Biochemist: The target is a zinc- or iron-chelating domain-containing protein from Eubacteriales. Its largely helical site mixes acidic and basic side chains with exposed hydrophobic ones, so how does a binder cover the greasy parts without stranding a charge away from water?

The target sequence is: MLKPSEVKKAAKAIEADNIRFRSFLKIHADEEELDKQFLALHNELFAYYDCRKCRNCCKMYKGTFQEDELEKAAGYMNITTDQFKDIFLEFDEREYSYETRHRPCDFLDEDGECKLGDMKPESCKTYPYTNQPERLWSLYSMLNVVEVCPVAFEIFERLKEIYRFKSRQRY

The starting minibinder, 74 residues long, is: MTPEEKYMEEFEEKLEKFLKAEDKKEKFDEFYDEMVDFIARFRRESPNKREIEEIMDLNDELFDDLLEELGIEL

Predicted structure:
């Protein structure tokens, strides 16, 4: 498992292999089997991984809230939805959603916990998406995710072994 | 010119050269490797990740069509 500080450099060193592997999977992988393989690796690797010691995702991305997620988050903070938006979020007209204002995220605390707890948006709960269905149709996002998440990086490398993919690059 | 516009212009030039080749089946691997290197460069140079994703989806459709038409298995 790569250290959090090593992930971006390693992913960029093998970027062309990852692009080739995405294309390889789109051609050769069975949709349901790929989902099972991703899920099995996700469960294996996250079982003993402490994300509180990493939080690259919270440091490098802006969290994204859908309109229907705002009320529960604001309620958790004991403020109105309008106050929550005005203080913490910006509207993204292109995605028609609300995103956090800063990197690192304002809700990331010193202990690596989220100040919103279980009321954080679904996009943050499911990151890095490796246990989600329809992996075959989300492989472009995996090219970005492997630059950030050490576990997702390892999952993608393990999938190359399962599929006997011939790597041309090293990290 | 935007990185996206430059990518599309260069992509179209390489595609046209490949489509004119008489030995397409034999040249496909080289063409594909060139396009992967182009995609990698484009991802590094472009600030707009959504346009990159849309371009990559178009590339996938093209490559699927070429593989089927040429009878190539990867």
């Amino acid at each position: 498992m790569l250290k959090p500080s090593e992930v971006k450099k390693a992913a960029k060193a093998i970027e062309a292999d990852n692009i080739r592997f995405r294309s390889f999977l789109k051609i050769h992988a069975d949709e349901e089997e790929l989902d099972k393989q991703f899920l099995a690796l996700h469960n294996e690797l996250f079982a003993y991984y402490d994300c509180r010691k990493c939080r690259n995702c919270c440091k490098m991305y802006k969290g994204t809230f859908q309109e229907d997620e705002l009320e529960k988050a604001a309620g958790y903070m004991n403020i109105t939805t309008d106050q929550f938006k005005d203080i913490f979020l910006e509207f993204d007209e292109r995605e028609y959603s609300y995103e956090t204002r800063h990197r690192p995220c304002d809700f990331l605390d010193e202990d690596g916990e989220c100040k919103l707890g279980d009321m954080k948006p679904e996009s943050c709960k499911t990151y890095p998406y490796t246990n989600q269905p329809e992996r075959l149709w989300s492989l472009y996002s995996m090219l970005n995710v492997v630059e950030v998440c050490p576990v997702a990086f390892e999952i993608f490398e393990r999938l190359k072994e399962i599929y006997r993919f011939k790597s041309r690059q090293r990290y | 010119m935007t990185p996206e516009e430059k990518y599309m212009e260069e992509f179209e030039e390489k595609l046209e050269k490949f489509l004119k080749a008489e030995d397409k089946k034999e040249k496909f691997d080289e063409f594909y490797d060139e396009m992967v290197d182009f995609i990698a460069r484009f991802r590094r140079e472009s600030p707009n990740k959504r346009e990159i994703e849309e371009i990559m989806d178009l590339n996938d459709e093209l490559f699927d069509d070429l593989l089927e038409e040429l009878g190539i298995e990867l």

Structural biologist: It has to match the surface patch by patch. Every structure and binding outcome here is computed, and none is measured.

Biochemist: Is the binder mutation I55->L predicted to strengthen or weaken binding?

Structural biologist: Neither; predicted binding stays about the same. This helix 3 position has no consistent contact with the target as either isomer. The neighbouring binder residue M56 loses its packing against target L143, with no evident cost. The starting design remains our baseline.

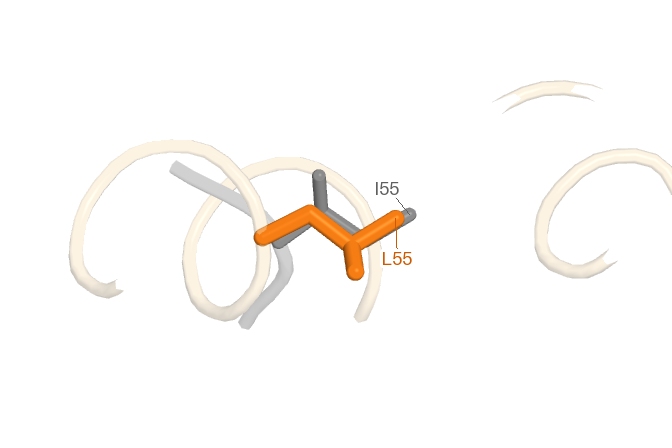
I55->L has no target residue near enough to draw; close-ups show the old side chain in gray, the new in orange and any target residues in blue. Throughout, dashed lines are the polar contacts of just the one model drawn; the text follows the consensus of the predictions, so the two can differ.

Biochemist: Will L67->W let the binder engage the target more strongly?

Structural biologist: No, about as strongly, by prediction. Leucine here on helix 3 rests against target I27, and so does tryptophan. The larger ring finds no additional partner, and L67 stays.

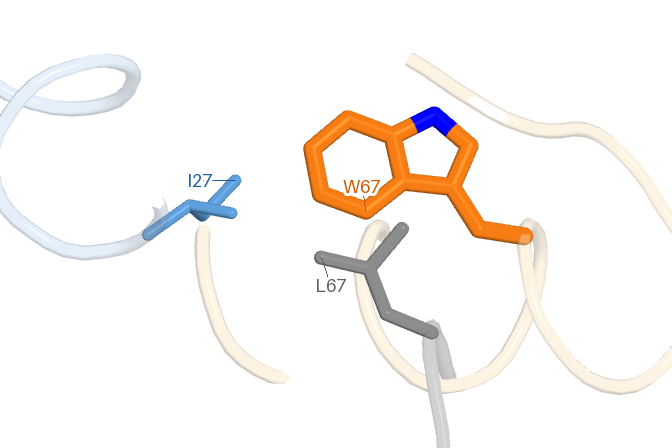
L67->W is shown with target I27.

Biochemist: Summarise the binding consequence of A40->F.

Structural biologist: Greatly reduced predicted binding. The alanine, on helix 2, lies against target E15. The mutant cannot be placed reliably on the target, so its contacts are unknown. My inference is that a phenyl ring does not fit where the helices approach so closely. We keep alanine.

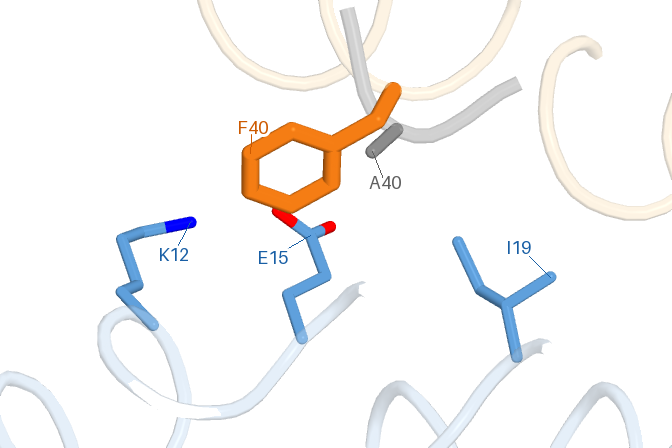
A40->F is overlaid on the earlier design's pose, with target K12, E15 and I19.

Biochemist: True or false: R50->S would outperform the baseline in binding the target.

Structural biologist: False, the two are predicted to tie. The arginine on helix 3 forms a salt bridge with target E95, whereas serine only grazes target R94. That bridge seems dispensable, perhaps because water competes well for exposed charges. The baseline is unchanged.

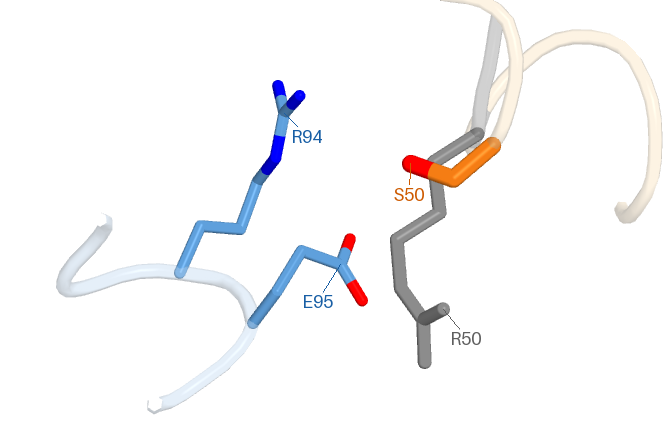
R50->S is shown with target R94 and E95.

Biochemist: Are D37->Q, K49->D and D64->L together predicted to strengthen or weaken binding?

Structural biologist: Predicted to strengthen it, and all three enter the baseline. On helix 3, D64 scarcely reaches target I27, while leucine packs against it, a sensible hydrophobic match. Position 37 on helix 2 brushes target A16 and R20 before and after. Position 49 on helix 3 keeps a glancing contact with target Y140 and loses one with N144.

Elsewhere, binder R43 gains packing against target Y140, binder M56 leaves target L143, and binder D60 loses its salt bridge to target K26. The leucine is a tempting explanation, but no mutant separates the three mutations.

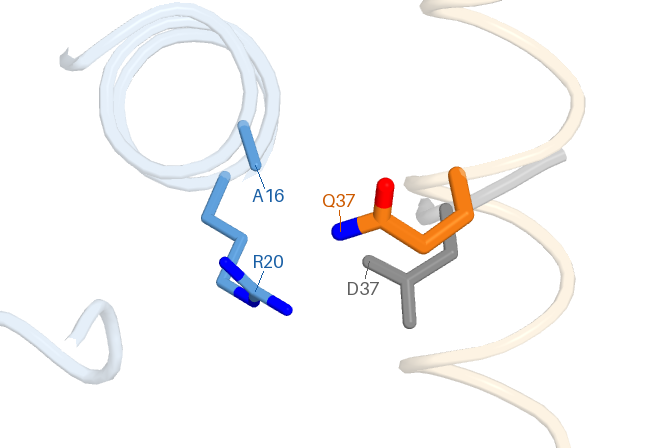
D37->Q is shown with target A16 and R20.

Biochemist: Will I39->T make that new baseline engage more strongly?

Structural biologist: No, it is expected to bind about as strongly. Both side chains sit against target I19 from helix 2, although binder M56 loses contact with target R22. Threonine is also beta-branched and has a methyl group, which may preserve enough of the fit. I39 is retained.

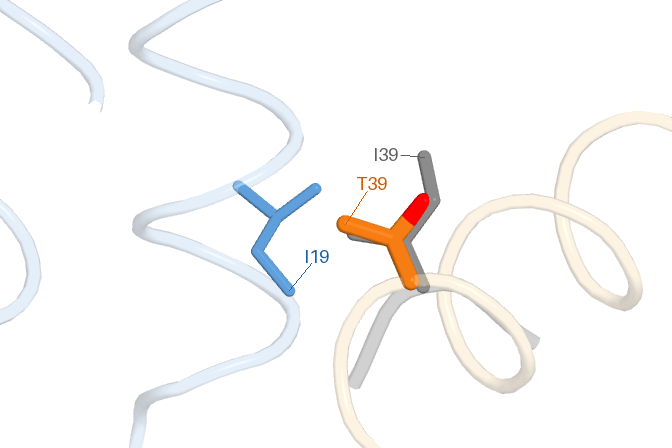
I39->T is shown with target I19.

Biochemist: How would you sum up the effect of R43->N?

Structural biologist: Essentially unaltered binding in the prediction. From helix 2, arginine forms salt bridges with target E15 and E147, packs against Y140 and L143, and hydrogen-bonds to N144 and the L143 backbone. Asparagine gives up the bridges and the L143 contacts, but keeps the N144 bond and Y140 packing, and adds a backbone hydrogen bond with Y140.

Binder F42 also gains a backbone hydrogen bond with target Y140, while binder N48 and E53 settle against target N144 and S138, respectively. These gains may offset the losses. The baseline keeps arginine.

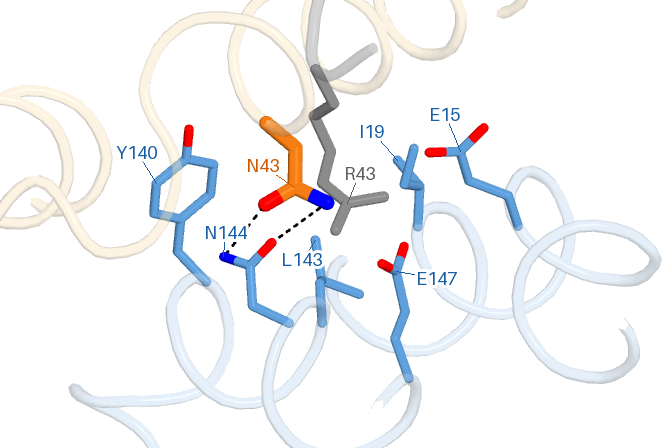
R43->N is shown with target E15, I19, Y140, L143, N144 and E147.

Biochemist: True or false: I52->L would bind better than the baseline.

Structural biologist: False, the prediction is a tie. In this comparison either isomer on helix 3 only skims target Y140, so moving the branch point appears to change little. The leucine is not carried forward.

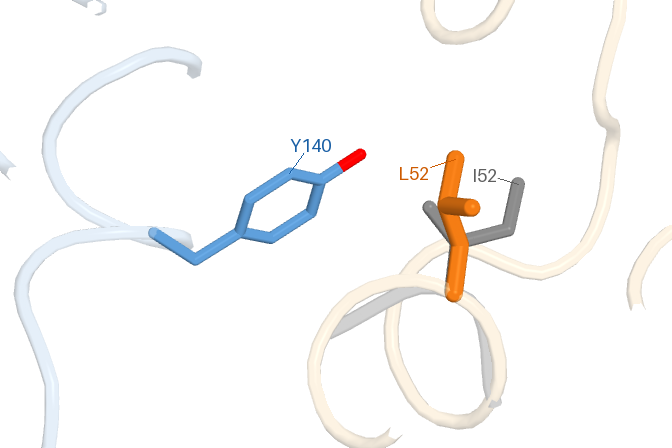
I52->L is shown with target Y140.

Biochemist: Is V36->I expected to strengthen or weaken binding?

Structural biologist: Expected to strengthen it, so I36 joins the baseline. Valine on helix 2 nestles against target A16, I19 and R20, and isoleucine keeps those partners. Its extra carbon plausibly fills the patch better, since even arginine offers a hydrocarbon stem to lean on. Binder M56 also gains packing with target I19 and L143, and binder R43 a hydrogen bond to target Y140, so some benefit may be indirect.

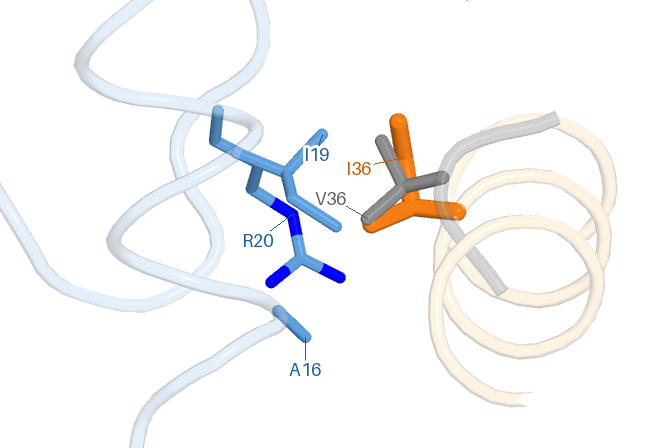
V36->I is shown with target A16, I19 and R20.

Biochemist: Will Y32->W, I52->W and E53->F together let the binder engage more strongly?

Structural biologist: No, far less strongly, according to the prediction. Y32 on helix 2 lies against target R20, R170 and Y171, while its replacement holds no lasting contact. On helix 3, W52 extends from target Y140 to I19 and L143, and F53 stays against Y140 as glutamate does. Binder F63 picks up target I27, but binder R43 and D49 lose their hydrogen bonds to target Y140, and D49 its packing there too.

The added bulk may disturb the fit around that tyrosine, or losing binder Y32 may matter more. The causes cannot be separated, and none of the three is kept.

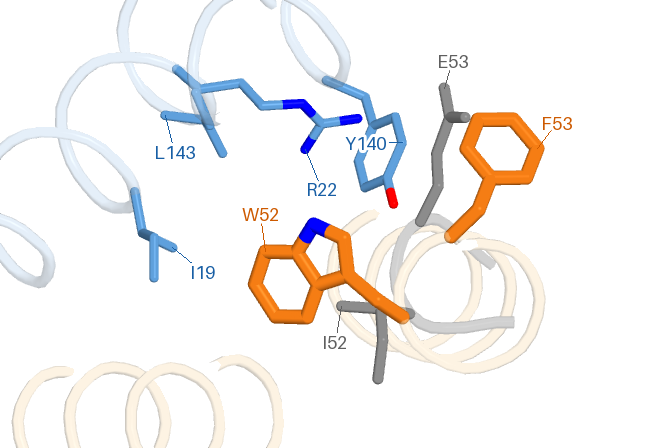
I52->W and E53->F are shown with target I19, R22, Y140 and L143.

Biochemist: Summarise what Q37->E, R43->A and E53->K do in combination.

Structural biologist: Sharply reduced predicted binding, so the baseline stands. There, Q37 lightly touches target A16 and R20, R43 makes its polar network with target E15, E147 and their neighbours, and binder E53 leans on target Y140. The mutant has no trustworthy bound arrangement to compare. Alanine lacks the side-chain hydrogen bonding that both arginine and asparagine offer at 43, which could contribute, but so could either of the other charge changes.

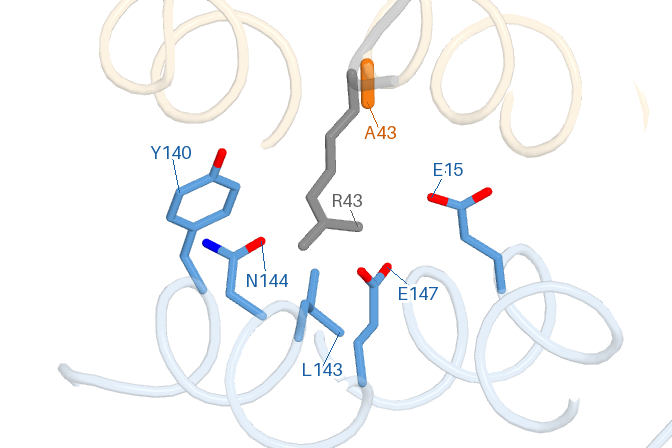
R43->A is shown with target E15, Y140, L143, N144 and E147.

Biochemist: True or false: R43->Y alone would outperform the baseline.

Structural biologist: False, it is predicted to underperform by a wide margin. Tyrosine packs against target E15, I19, Y140 and L143 and still hydrogen-bonds to N144, but the salt bridges and the bonds to Y140 and the L143 backbone disappear. Binder R44 gains packing with target E15, while binder I36 loses target I19 and binder D49 loses a hydrogen bond to target N144.

Asparagine is tolerated in an earlier baseline, so lost charge is unlikely to be the whole reason. I suspect the rigid ring also displaces neighbouring contacts. Arginine stays.

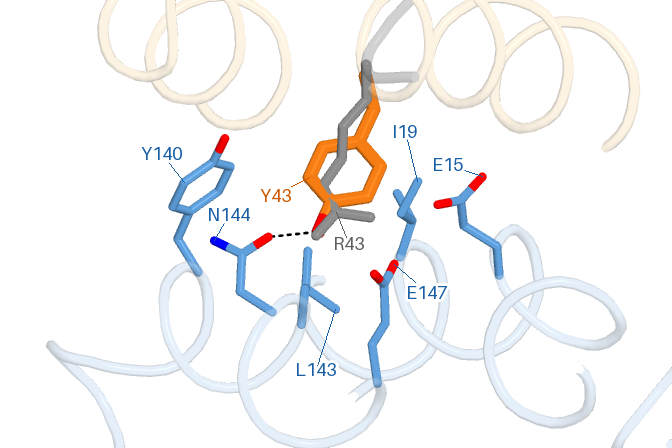
R43->Y is shown with target E15, I19, Y140, L143, N144 and E147.

Biochemist: Does the prediction have F28->E strengthening or weakening binding?

Structural biologist: Weakening it severely, in the model. This helix 2 phenylalanine has no persistent target contact, and the mutant's placement is too uncertain to read, so contacts do not explain the result. Possibly the ring supports the binder's own fold, which a carboxylate would do poorly. F28 remains.

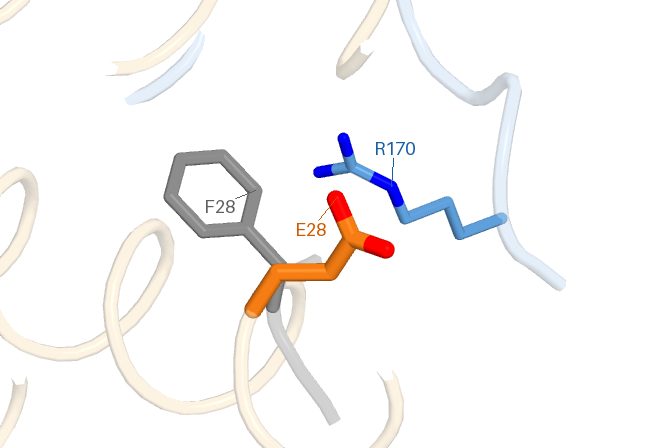
F28->E is shown with target R170.

Biochemist: Will I52->V give stronger engagement?

Structural biologist: Yes, predicted binding is stronger, and V52 goes into the baseline. Both residues pack against target Y140, and binder R43 loses its hydrogen bond to that tyrosine, so the contacts offer no clear reason. A smaller side chain may let helix 3 sit more comfortably. That would fit the tie with leucine and the poor showing of the mutant containing W52, though that one carries other mutations.

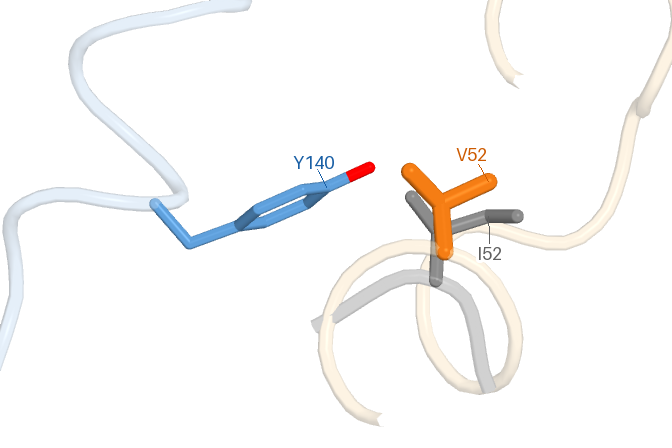
I52->V is shown with target Y140.

Biochemist: What is the binding consequence of D60->A, in brief?

Structural biologist: Much reduced binding, as computed. In this baseline the helix 3 aspartate forms salt bridges with target R22 and K26, and both touches and hydrogen-bonds to S23. Alanine only brushes target S23 and I27. Removing the carboxylate probably leaves that basic patch poorly compensated, so D60 is kept.

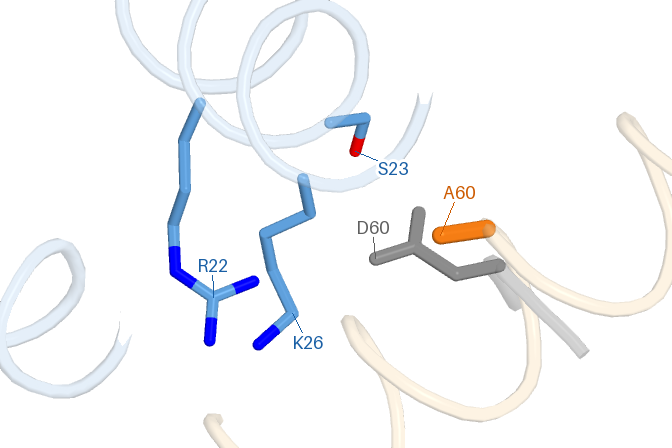
D60->A is shown with target R22, S23 and K26.

Biochemist: Which design comes out best overall?

Structural biologist: The one carrying V36->I, D37->Q, K49->D, I52->V and D64->L. It is predicted to bind far better than the starting design, and its interface is modelled with confidence.

Its sequence is: MTPEEKYMEEFEEKLEKFLKAEDKKEKFDEFYDEMIQFIARFRRESPNDREVEEIMDLNDELFLDLLEELGIEL

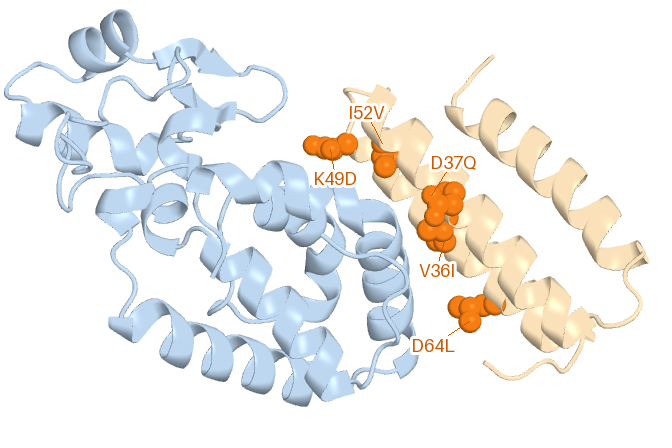
The final complex has the target in pale blue and the binder in pale orange, with side chains that differ from the start as orange spheres.

Biochemist: So what does this target want from a binder?

Structural biologist: The predictions favor two helices that combine modestly sized hydrophobic residues with well-placed charges. On binder helix 2, that means isoleucine at 36 against target A16 and I19, and a small residue at 40 against target E15. Position 43 suits a polar side chain that hydrogen-bonds to target N144: arginine, which also pairs with target E15 and E147, or asparagine. Binder Y32 covers target R20, binder D29 and D33 pair with target R168, and binder R44 with target E15, though no mutant tests these individually.

On helix 3, they favor a carboxylate at 60 facing target R22, S23 and K26, with binder D57 sharing the basic partners, and a compact valine at 52 beside target Y140. Binder M56 spans target I19, R22, Y140 and L143. Leucine at 64 meets target I27, although its support comes only from a combined mutant.

They disfavor phenylalanine at binder position 40, tyrosine at 43, glutamate at 28 and loss of the acid at 60, as well as the combined aromatic substitutions at 32, 52 and 53 and the combined charge changes at 37, 43 and 53. On this surface, the predictions favor a close fit over added bulk.